# Varying a minibinder against Streptomyces EACC1

The target is the effector-associated constant component EACC1, from Streptomyces.

Target sequence: MEIVIRLDEPERAEEELRSLYTWLLSEPEFRRHVRLSLASSRAPEPGAQGDMIDVLSLVLGTSLNTGALALSIATWRSTRPRQITVTLERSDGRSVTVTATSPQEAQRAVESLLDNDPGDASGATS

Starting binder sequence: SRKIRRLSREILRLIRAHPKVLRAHASIFRRLKRELDPEGLIEHMEVMIPSMKRAIREAEEEEAEEGGGGEEHN

Every structure and every effect on binding described here comes from computation rather than experiment.

Step 1. Ser51Ala, in the binder's third helix, is predicted to bind far more weakly than the starting design, our first incumbent. Ser51 hydrogen-bonds to the backbone of target Gly67, whereas alanine, lacking the hydroxyl, makes no lasting contact. Binder Arg54 also loses its salt bridge to target Asp115, which suggests that the serine helps seat this end of the helix.

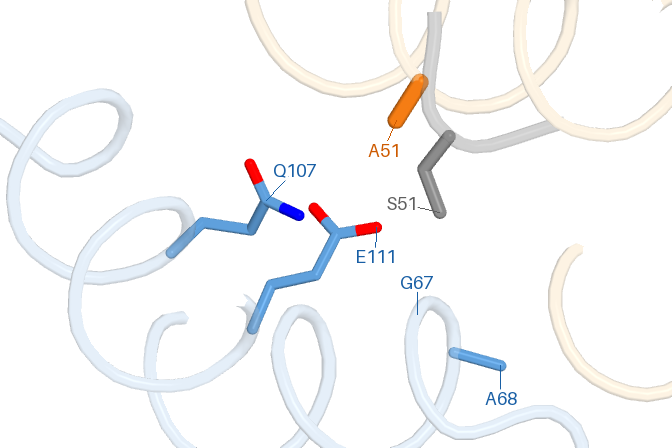
Ser51Ala near target Gly67, Ala68, Gln107 and Glu111, with the old side chain in gray, the new one in orange and target residues in blue. Throughout, dashed lines are the polar contacts of just the one model drawn; a bond that most other predictions lack is treated as absent in the text.

Step 2. Arg23Pro/Glu35Leu, both in the second helix, scores about level with the incumbent and is not kept. Proline removes a positive charge near target Arg32 and rests against target Glu29. Leu35 retains the contact with target Thr79 and adds target Trp23, while binder Leu36 loses touch with target Ser78. Gains and costs may cancel, particularly as proline tends to strain helices, or both mutations may matter little.

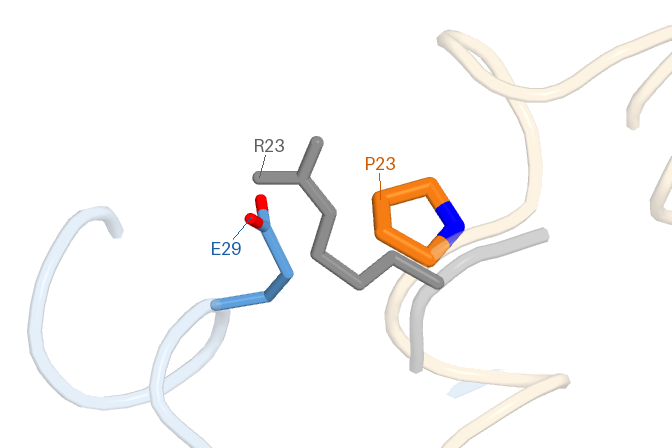
Arg23Pro beside target Glu29.

Step 3. His25Arg/Glu43Tyr is predicted to impair binding severely. In the incumbent, His25 on the second helix lies against target Ala68, and Glu43 on the third lies against target Pro103. The variant cannot be placed reliably on the target, so there are no new contacts to interpret, and this step alone cannot divide the blame.

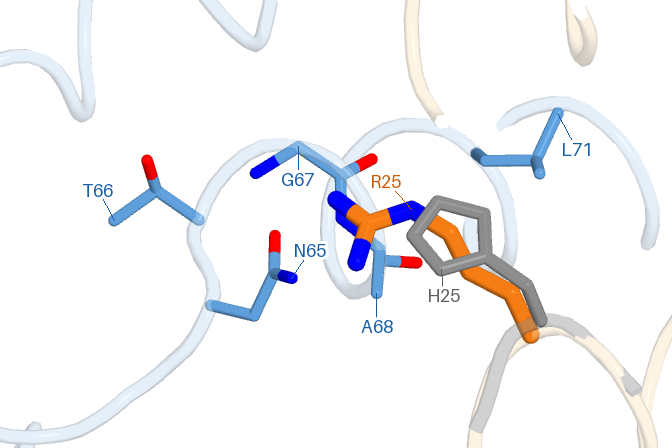
His25Arg, overlaid on the incumbent's pose, near target Asn65, Gly67, Ala68 and Leu71.

Step 4. Ala24Ser, in the second helix, is predicted to be neutral. The alanine nestles among target Glu27, Glu29 and Phe30, while the more polar serine keeps only Glu29. Binder Glu35 also shifts from target Thr79 to target Trp23. The site appears to tolerate either small side chain, and alanine stays.

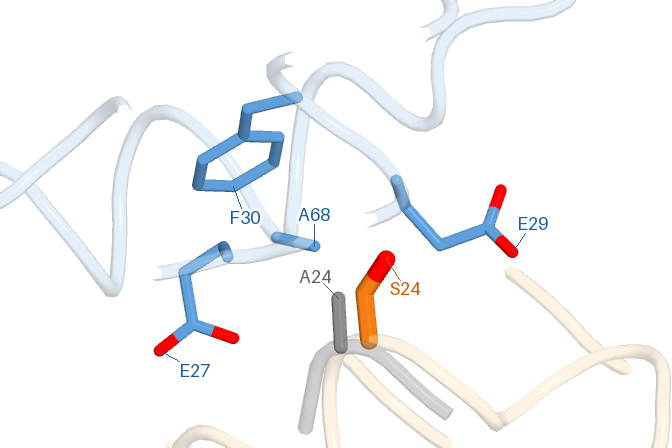
Ala24Ser with target Glu27, Glu29, Phe30 and Ala68.

Step 5. Arg31Asp/Ser51Tyr scores far below the incumbent. Binder Arg31, on the second helix, lies against target Trp23 and hydrogen-bonds to its backbone and to target Ser26. Aspartate is much shorter and opposite in charge, while tyrosine puts a large ring where Ser51 meets the backbone of target Gly67. Either could be damaging, but the variant has no trustworthy modelled arrangement to consult.

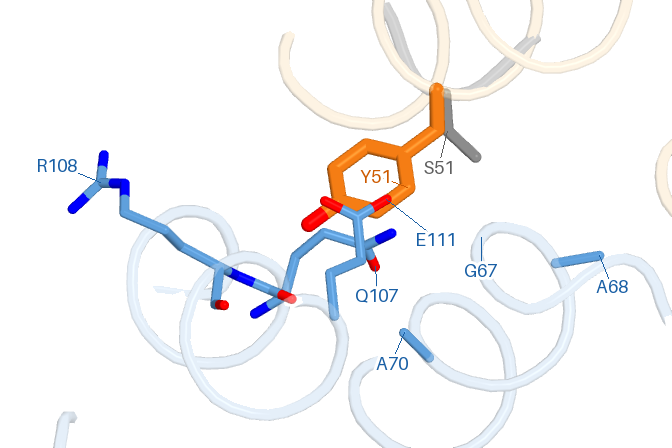
Ser51Tyr, superimposed on the incumbent's pose, near target Gly67, Ala68, Gln107 and Glu111.

Step 6. With Ala55Leu, in the third helix, the design is predicted to bind much more weakly. Ala55 only grazes target Asn65, and the leucine variant finds no dependable position on the target. Crowding is a plausible reason: a residue that makes little contact does not necessarily have room to grow.

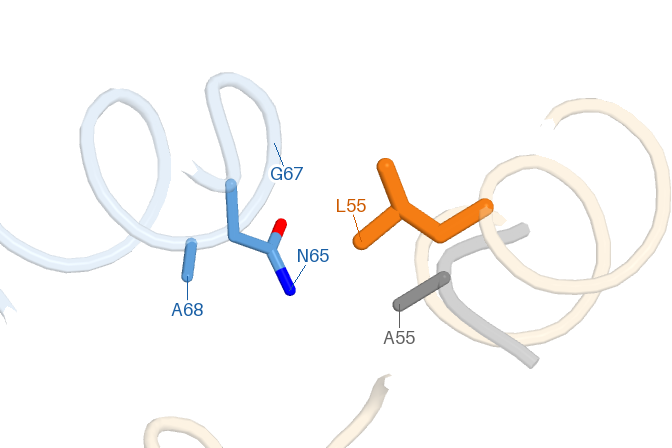
Ala55Leu beside target Asn65, Gly67 and Ala68.

Step 7. His44Phe, also in the third helix, is predicted to be deleterious. The histidine sits against target Thr75 and Pro103 and hydrogen-bonds to target Ser78. Phenylalanine touches all of these, plus target Leu71 and Ala74, but cannot form the bond. Binder Leu36 also loses target Ser78, and binder Glu58 approaches the similarly charged target Asp115. These costs seem to outweigh both the wider packing and a new backbone hydrogen bond between binder Glu43 and target Gln104.

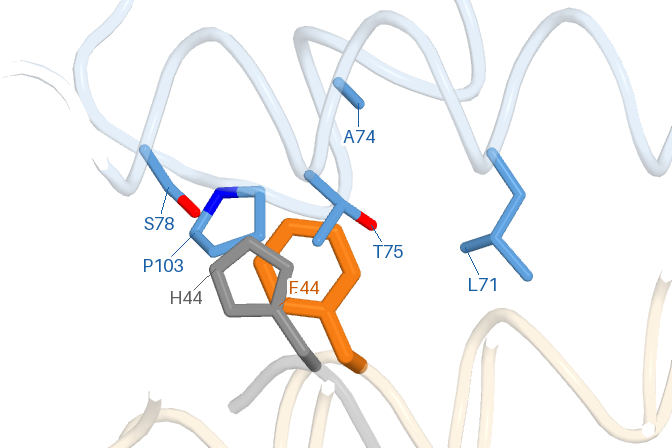
His44Phe among target Leu71, Ala74, Thr75, Ser78 and Pro103.

Step 8. Glu43Tyr, now on its own, scores far below the incumbent. Glutamate rests against target Pro103, and with tyrosine the binder's placement again becomes uncertain, perhaps because of the added bulk or the lost charge. This mutation could account for the result of step 3 by itself, which leaves the effect of His25Arg unresolved.

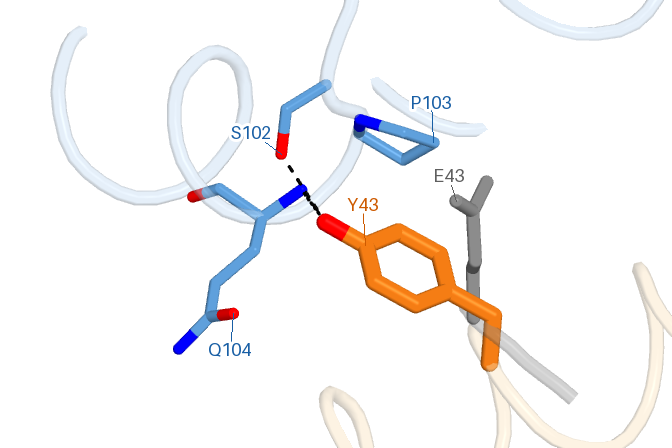
Glu43Tyr next to target Ser102, Pro103 and Gln104.

Step 9. Ile28Val/Met48Leu is predicted to bind more tightly and becomes the incumbent. On the second helix, Val28 keeps isoleucine's contacts with target Leu71 and Ser72 and adds target Phe30. On the third, Leu48 meets target Leu71 as methionine does. Binder Glu35 gains target Trp23 and binder Val47 gains target Leu71, though binder Leu36 leaves target Ser78. The shorter hydrophobic side chains may let both helices settle more snugly, but neither mutation can be credited separately.

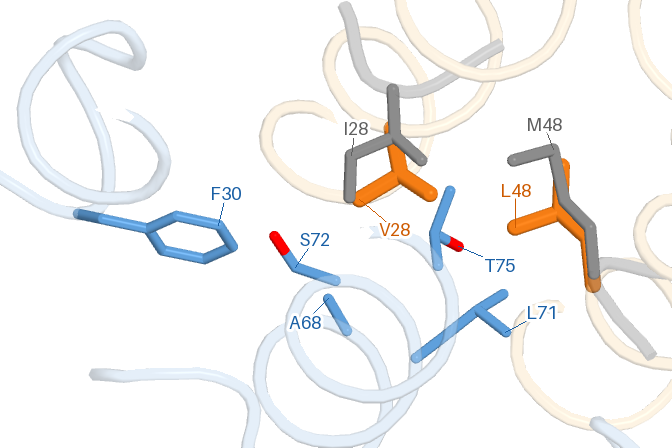
Ile28Val/Met48Leu with target Phe30, Ala68, Leu71, Ser72 and Thr75.

Step 10. Gly40Thr, in the third helix, is predicted to impair binding relative to the new incumbent. Glycine has no persistent contact with the target, and threonine merely brushes target Ser78. The contacts do not explain the loss, although a branched side chain might suit the local backbone less well.

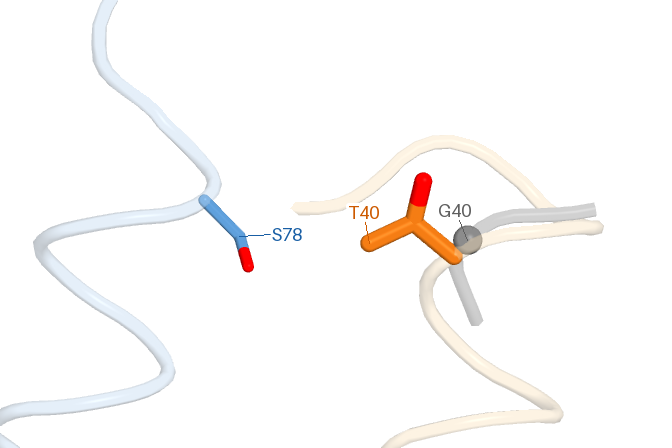
Gly40Thr near target Ser78.

Step 11. His25Trp is predicted to be strongly deleterious. In this incumbent, His25 lies against target Asn65 and Ala68. Tryptophan keeps both and reaches target Gly67 as well, so lost contacts are not the explanation. Glycine and alanine leave the target's backbone close to the surface here, and a larger ring may be hard to accommodate against it.

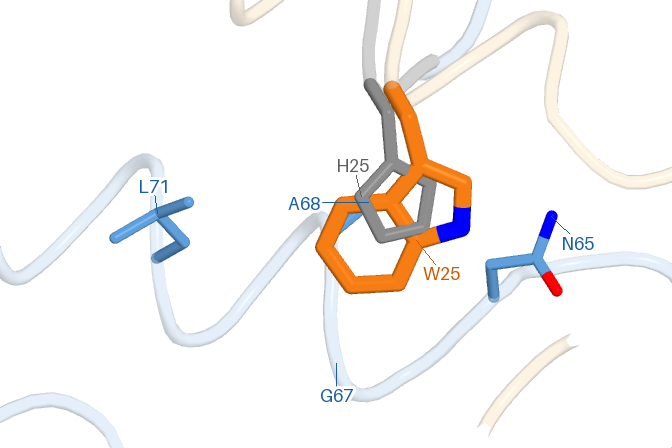
His25Trp beside target Asn65, Gly67, Ala68 and Leu71.

Step 12. Val47Ile, in the third helix, scores above the incumbent and is carried forward. Valine touches target Leu71, Gln104 and Gln107, and isoleucine holds these while extending to target Pro103. Binder Val28 also picks up target Ala68. The extra carbon probably fills a little spare space while preserving the branched, hydrophobic shape that already fits.

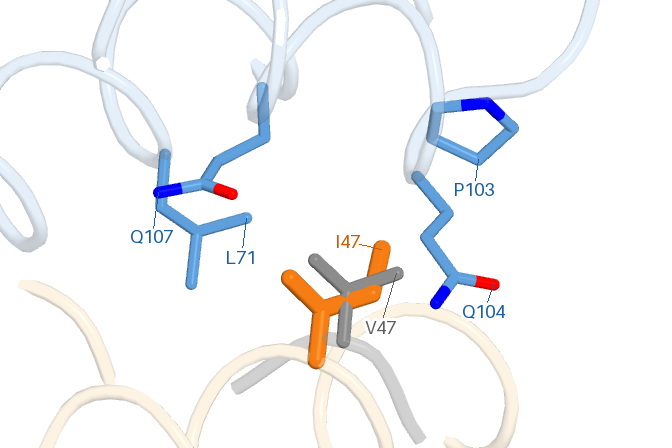
Val47Ile among target Leu71, Pro103, Gln104 and Gln107.

Step 13. Asn74Gln leaves predicted binding essentially unchanged, and the incumbent stands. This is the binder's last residue, at the end of a loop, and neither amide side chain stays in contact with the target. A conservative mutation outside the interface would be expected to do little.

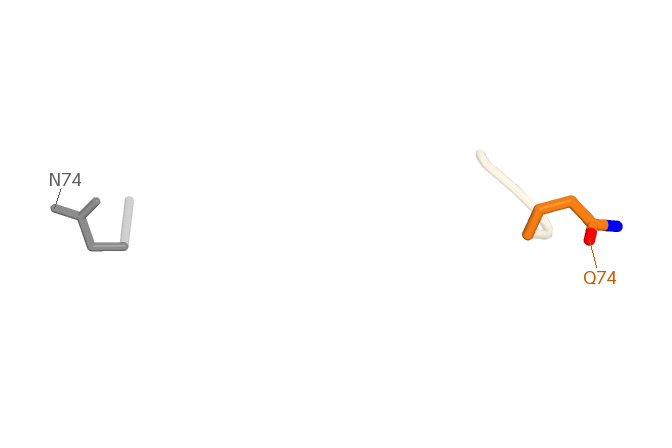
Asn74Gln, with the old binder overlaid on the new pose and no target residue close enough to draw.

Step 14. Arg31Ser/Glu35Gln, both in the second helix, is predicted to bind far more weakly. Ser31 hydrogen-bonds to target Glu27, but gives up arginine's packing against target Trp23 and its hydrogen bonds to that residue's backbone and to target Ser26. Gln35 touches target Trp23 just as glutamate does. The contacts point to the missing arginine, although removing the charge at binder position 35 could contribute.

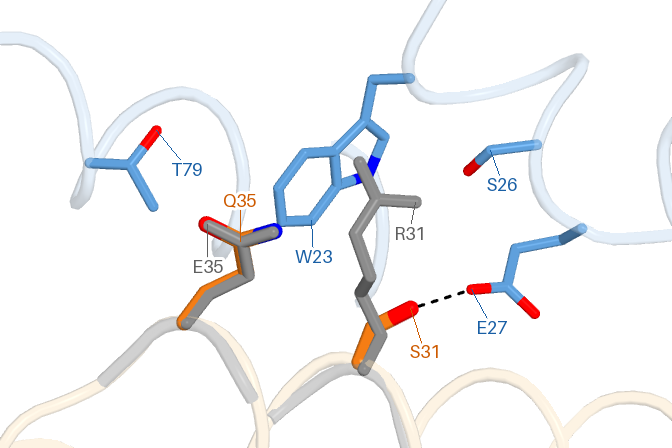
Arg31Ser/Glu35Gln with target Trp23, Ser26, Glu27 and Thr79.

Step 15. Leu32Met, in the second helix, is predicted to improve binding and joins the incumbent. Leucine rests on target Thr75, whereas methionine reaches target Leu71. Binder Val28 adjusts, gaining target Ser72 and giving up target Ala68 and Leu71. Methionine's flexible, unbranched chain may cover this hydrophobic spot better than the previous arrangement.

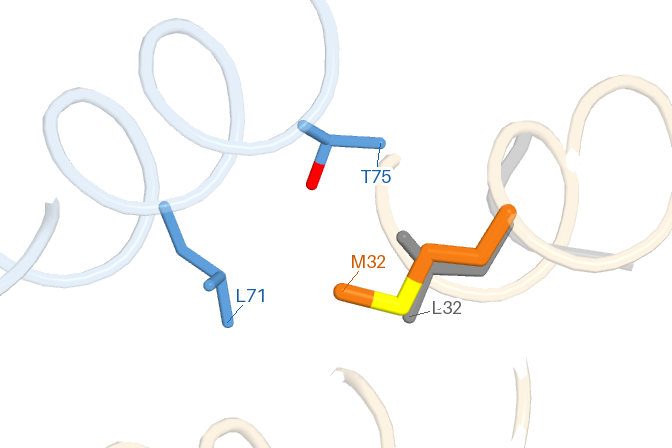
Leu32Met beside target Leu71 and Thr75.

Step 16. His44Gly/Leu48Ile, both in the third helix, scores far below the incumbent. Glycine forfeits histidine's packing with target Thr75 and Pro103 and its hydrogen bond to target Ser78, while Ile48 still meets target Leu71. Binder Val28 regains target Leu71 and binder Arg31 forms a salt bridge with target Glu27, without making up the difference. Losing His44 is the likelier cause, in line with step 7, but the mutations are not separated here.

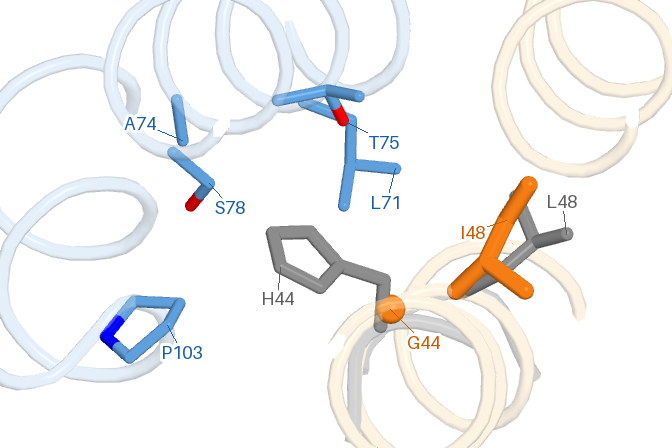
His44Gly/Leu48Ile among target Leu71, Ala74, Thr75, Ser78 and Pro103.

The best design in the series is the incumbent from step 15. It carries Ile28Val/Leu32Met/Val47Ile/Met48Leu, has a confidently modelled interface, and is predicted to bind far more tightly than the starting design.

Final binder sequence: SRKIRRLSREILRLIRAHPKVLRAHASVFRRMKRELDPEGLIEHMEILIPSMKRAIREAEEEEAEEGGGGEEHN

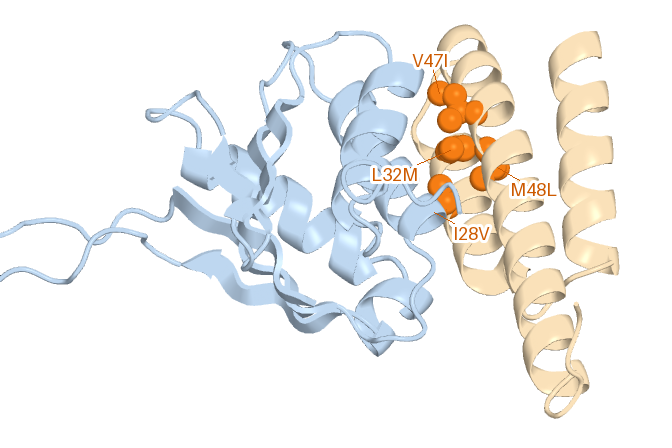
The whole final complex, with the target in pale blue, the binder in pale orange and the side chains that differ from the start as orange spheres.

So what does EACC1 want from a binder? The predictions favor medium-sized hydrophobic side chains on and around target Leu71. Binder Met32, Ile47 and Leu48 converge on that residue, with Ile47 also reaching target Pro103, Gln104 and Gln107, while binder Val28 covers target Phe30 and Ser72. Every predicted gain comes from modest changes of shape within this cluster.

Around it, the predictions favor particular polar residues. Histidine at binder position 44 combines packing with a hydrogen bond to target Ser78. Arginine at binder position 31 has the reach to lie against target Trp23 and bond to its backbone, though it is only replaced in paired mutations. Binder Arg54, never varied, forms salt bridges with target Glu111 and Asp115. Serine is strongly preferred to alanine at binder position 51 in the starting design, even though its bond to target Gly67 is not evident in the final model.

The predictions argue against stripping away those polar groups, and against the larger side chains tried at the binder's margins: tryptophan at 25, threonine at 40, tyrosine at 43 and leucine at 55. Touching more of the target is not enough, as His44Phe and His25Trp illustrate. The favored binder has a closely fitted hydrophobic center, keeps its polar contacts and avoids extra bulk at the edges.